# Tuning an antibody Fv against an AlpA family protein

The target is an AlpA family phage regulatory protein from Vibrionaceae.

Target sequence: MDNEKPKLISMDSLLIRYSPFAKKDGENFTKKGLYNWRKNRSYPEPVITTPRLVWRIADVEAWEIEQGYDFL

Starting Fv, numbered sequentially along each chain: VH: QVQLVQSGAEVKKPGASVKVSCKASGYIFTNYVINWVRQAPRQGLEWMGMILIALGKTRYAQKFKDRVTMTRDTSTSTVYMELSSLRSEDTAVYYCARPAPGNPEIIGAYWGQGTLVTVSS VL: DIVMTQTPLSLSVTPGQPASISCRSSESVLMSNGDNRLYWYLHKPGQPPQLLIYLASNRASGVPDRFSGSGSGTDFTLKISRVEAEDVGVYYCMQNKYVTATFGGGTKVEIK

All structures and binding changes here are computed predictions, not laboratory measurements.

## Design 1

Problem: What happens when VH P101H, in CDR-H3, is paired with VL Y98W, in CDR-L3?

Solution: The predicted effect is strongly negative. VH Pro101 only grazes target Ala22, Lys23 and Asp25, as VL Tyr98 does target Asp70, yet the variant cannot be placed reliably on the target. Proline may hold its loop in shape, but either swap could be responsible. The start remains the running best.

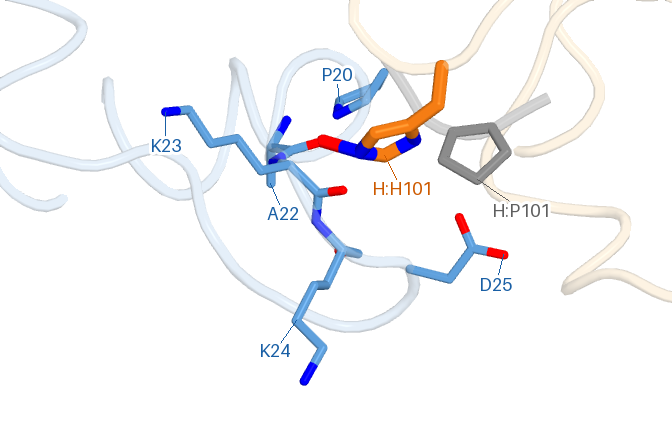
VH P101H, with the old side chain gray, the new one orange, and target Pro20, Ala22, Lys23, Lys24 and Asp25 blue. Here and below, any dashes link polar atoms that lie close in one sampled model; a bond that most other predictions lack is treated as absent in the text.

## Design 2

Problem: How does VH L52H, in CDR-H2, fare?

Solution: Its predicted effect is strongly positive. VH Leu52 rests against target Pro20; histidine keeps that contact and adds a hydrogen bond to the backbone of target Arg17. A ring that both packs and bonds probably suits this helical patch.

Elsewhere, VH Arg98 gains a salt bridge to target Asp25 and VH Pro101 meets target Lys24, while VH Tyr32 loses its packing against Asp25. This becomes the running best.

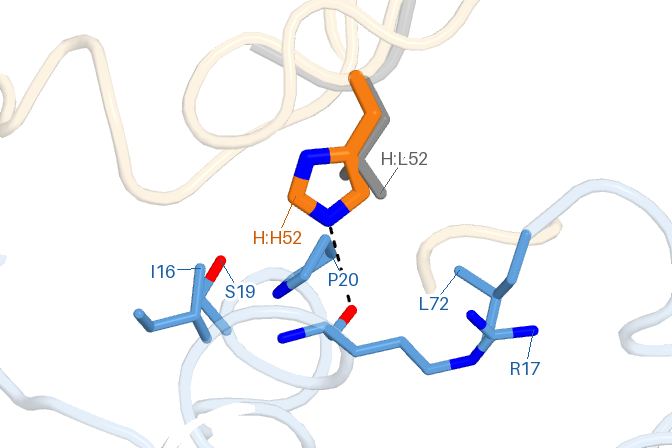
VH L52H beside target Ile16, Arg17 and Pro20.

## Design 3

Problem: What does VL V99E do in CDR-L3?

Solution: The predicted effect is neutral, so valine stays. VL Val99 lies against target Asp70, whereas glutamate hardly reaches it, perhaps avoiding the like charge. A new contact between VL Met31 and target Gly68 may compensate.

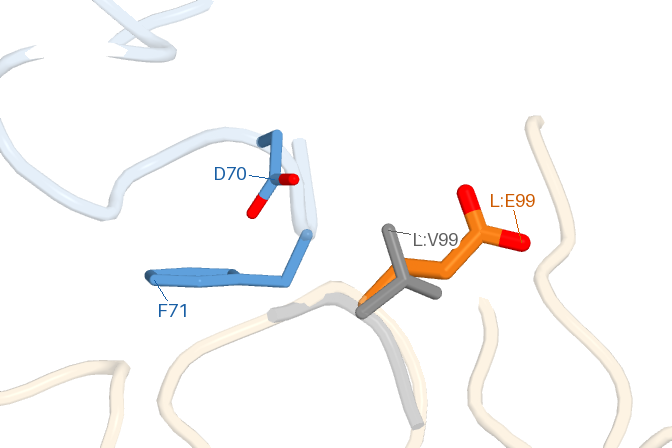
VL V99E beside target Asp70 and Phe71.

## Design 4

Problem: What follows from combining VH H52F, in CDR-H2, with VH G102L, in CDR-H3?

Solution: The pair has a strongly negative predicted effect and is dropped. In the running best, VH His52 bonds to the backbone of target Arg17, and VH Gly102 shares a backbone hydrogen bond with target Ala22. Phenylalanine cannot make the first bond and leucine may strain the loop, but the modelled complex is too uncertain to show what changes.

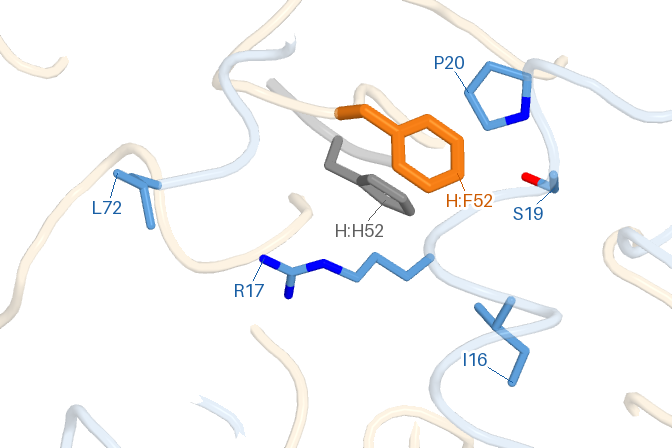
VH H52F beside target Arg17, Ser19 and Pro20.

## Design 5

Problem: How does VH K57R, in CDR-H2, compare with the running best?

Solution: The predicted effect is positive, and the swap is kept. Both side chains touch target Leu72, bond to its backbone and sit near the like charge of target Arg17, so their own contacts do not explain the gain. New packing between VH His52 and target Arg17 may contribute.

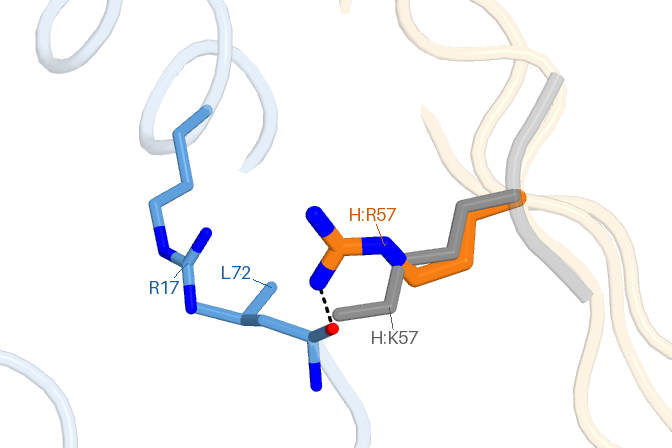
VH K57R beside target Arg17 and Leu72.

## Design 6

Problem: What comes of VL R37V, in CDR-L1?

Solution: A strongly negative predicted effect leaves the running best unchanged. VL Arg37 lies against target Gly68 and bonds to its backbone; with valine, no dependable binding arrangement emerges. A short, nonpolar side chain probably cannot anchor this loop.

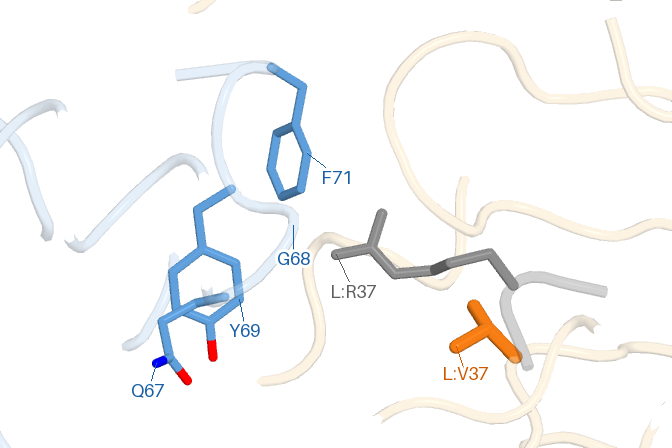
VL R37V beside target Gln67, Gly68 and Tyr69.

## Design 7

Problem: What does the CDR-H2 swap VH H52F do alone?

Solution: The predicted effect is negative, so histidine stays. Phenylalanine contacts target Arg17, Pro20 and Leu72 but gives up the bond to Arg17. Among other shifts, VH Arg59 loses its bond to target Leu72. Since leucine also trails histidine, hydrogen bonding seems to matter more here than extra packing. The steeper fall in design 4 suggests that VH G102L adds harm of its own.

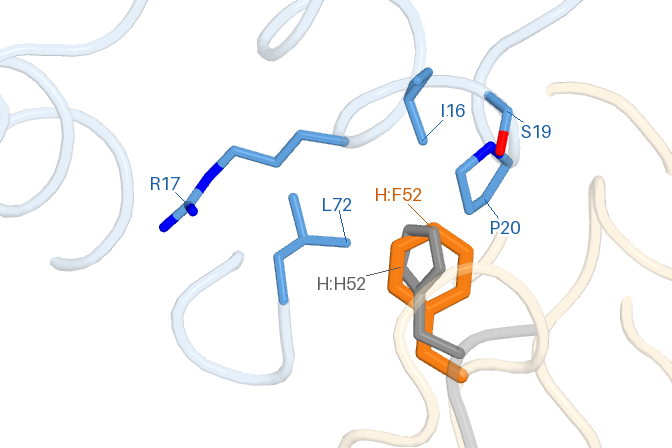
VH H52F beside target Arg17, Pro20 and Leu72.

## Design 8

Problem: How does the Fv respond to VL S32P, in CDR-L1?

Solution: The predicted effect is negligible, and serine stays. VL Ser32 bonds to the backbone of target Glu66, while proline merely brushes that residue. This particular hydrogen bond appears dispensable.

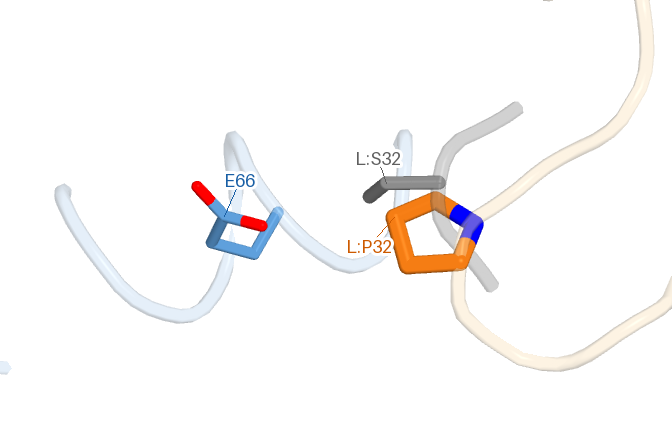
VL S32P beside target Glu66.

## Design 9

Problem: What is the result of VH G102Y, in CDR-H3?

Solution: Here the predicted effect is strongly negative, so glycine remains. Tyrosine keeps the backbone bond to target Ala22, adds one to target Pro20 and leans on target Lys23. However, VH His52 loses its packing against target Arg17 and Pro20. Bulk here may unsettle the neighbouring interface, which would also fit the leucine in design 4.

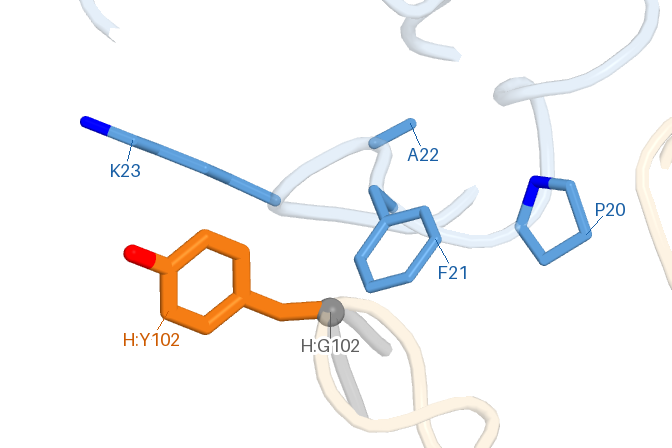
VH G102Y beside target Pro20, Ala22 and Lys23.

## Design 10

Problem: What do VL S32K, in CDR-L1, and VL K97R, in CDR-L3, do together?

Solution: Their predicted effect is positive, and both carry forward. VL Lys32 gives up serine's backbone bond and only skims target Glu66, though their opposite charges may attract. Neither residue at VL 97 touches the target consistently. Elsewhere, VH Tyr27 settles against target Asp25. Neither swap can be credited alone.

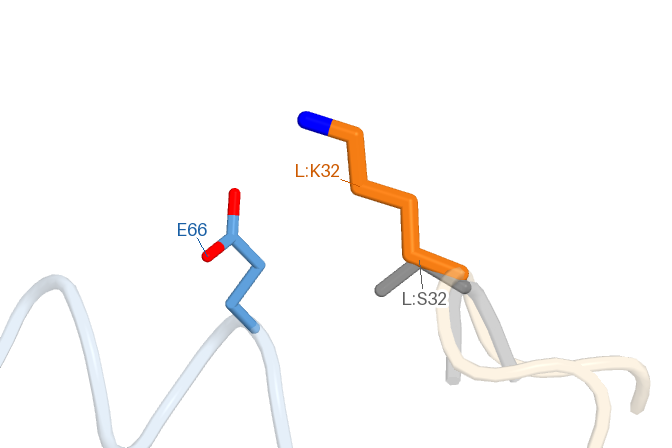
VL S32K beside target Glu66.

## Design 11

Problem: Where does VH Y27F, in CDR-H1, leave the design?

Solution: With a neutral predicted effect, it is not adopted. Phenylalanine largely loses tyrosine's contact with target Asp25, and the salt bridge from VH Arg98 disappears. The backbone of VH Ile28 bonds to Asp25 instead, possibly offsetting those losses.

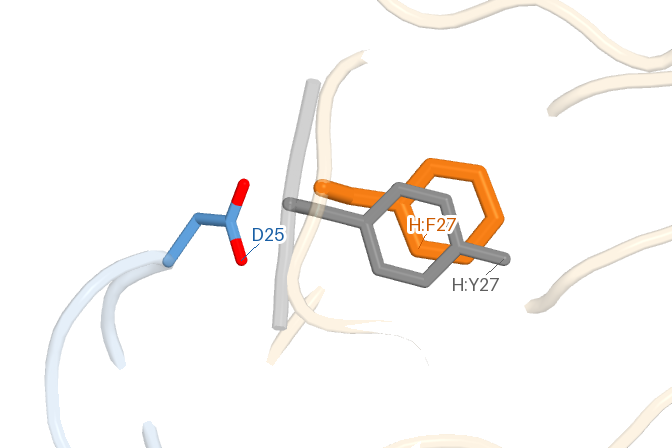
VH Y27F beside target Asp25.

## Design 12

Problem: How does VL R37H perform in CDR-L1?

Solution: The predicted effect is negative, and arginine stays. Histidine still touches target Gly68, but its hydrogen bond goes to the backbone of target Gln67. Although some contacts form elsewhere, VH Tyr27, Thr30 and Val33 lose theirs with target Asp25, Ser19 and Pro20, respectively. Hydrogen bonding may explain why histidine costs less than valine, and reach why arginine leads both.

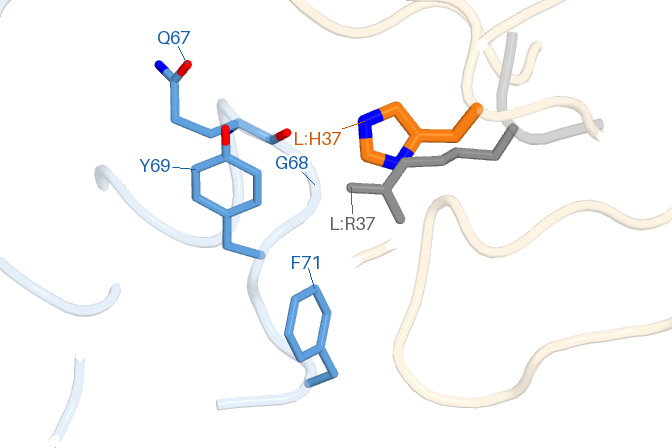
VL R37H beside target Gln67, Gly68 and Tyr69.

## Design 13

Problem: What happens with VH V33Y, in CDR-H1?

Solution: A positive predicted effect makes this the running best. Valine contacts target Pro20, whereas tyrosine spans both Pro20 and target Phe71. Covering both rings plausibly outweighs the packing lost by VH Tyr27, VH Glu105 and VL Arg37.

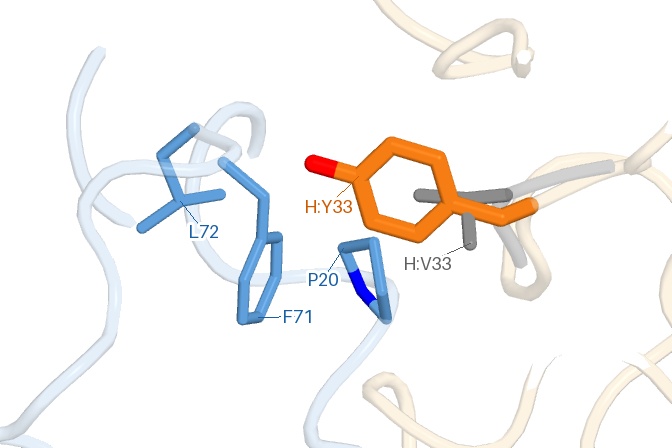
VH V33Y beside target Pro20, Phe71 and Leu72.

## Design 14

Problem: What does VH N31S do in CDR-H1?

Solution: Its predicted effect is negative, so asparagine remains. VH Asn31 bonds to target Asn28 and the backbone of target Glu27. Serine keeps only the Asn28 bond, probably because it is too short to bridge both.

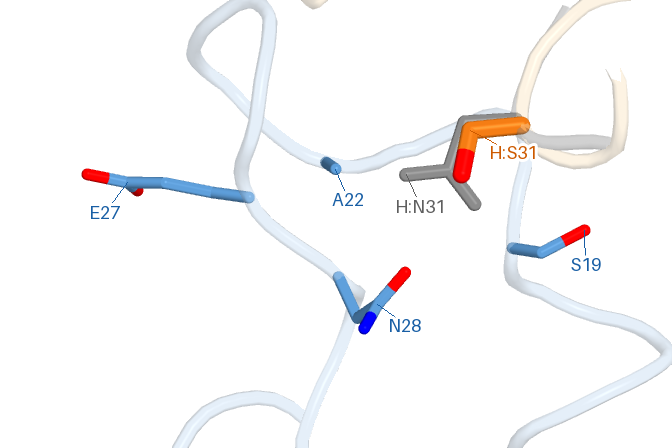
VH N31S beside target Glu27 and Asn28.

## Design 15

Problem: How does VH I28L, in CDR-H1, fare?

Solution: The predicted effect is neutral, and isoleucine stays. Both isomers rest against target Gly26, suggesting that their branching matters little.

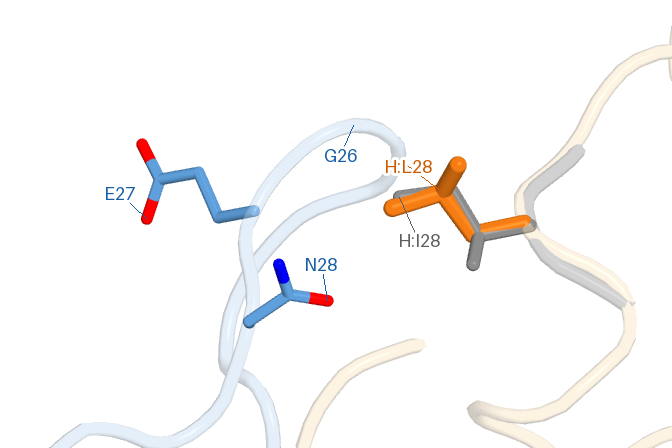
VH I28L beside target Gly26, Glu27 and Asn28.

## What this target wants

The overall best is design 13, carrying VH V33Y, L52H and K57R with VL S32K and K97R. Relative to the start, the predicted effect is strongly positive.

Final sequence: VH: QVQLVQSGAEVKKPGASVKVSCKASGYIFTNYYINWVRQAPRQGLEWMGMIHIALGRTRYAQKFKDRVTMTRDTSTSTVYMELSSLRSEDTAVYYCARPAPGNPEIIGAYWGQGTLVTVSS VL: DIVMTQTPLSLSVTPGQPASISCRSSESVLMKNGDNRLYWYLHKPGQPPQLLIYLASNRASGVPDRFSGSGSGTDFTLKISRVEAEDVGVYYCMQNRYVTATFGGGTKVEIK

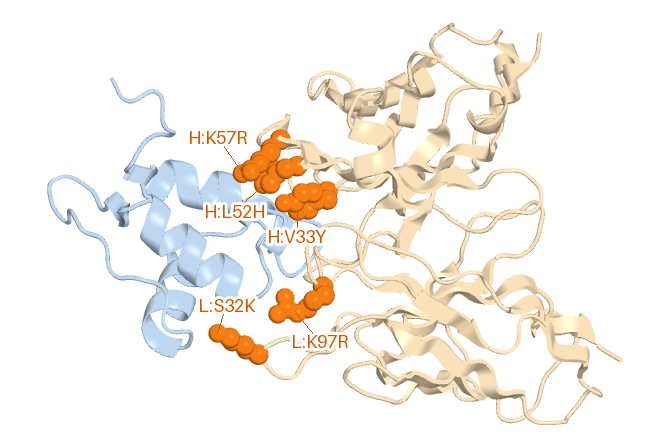
The final complex, with the target pale blue, the binder pale orange and side chains that differ from the start as orange spheres.

The predictions favor covering target Pro20 and Phe71 with rings and nonpolar side chains: VH Tyr33 and Pro104 touch both, and VH Met50 adds to Phe71. At VH 52 they favor histidine, which packs while bonding to target Arg17.

Around this core, they favor polar side chains that reach the target's backbone: VH Arg57 and Arg59 at its Asp70 to Leu72 tail, VL Arg37 at its Gly68, and VH Asn31 at its Glu27. In the final model, VH Arg98 and VL Lys32 also form salt bridges with target Asp25 and Glu66, respectively, though neither bridge is shown to be essential.

The predictions argue against bulk at VH 102, nonpolar replacements at VH 52, shorter side chains at VH 31 or VL 37, and pairing VH P101H with VL Y98W.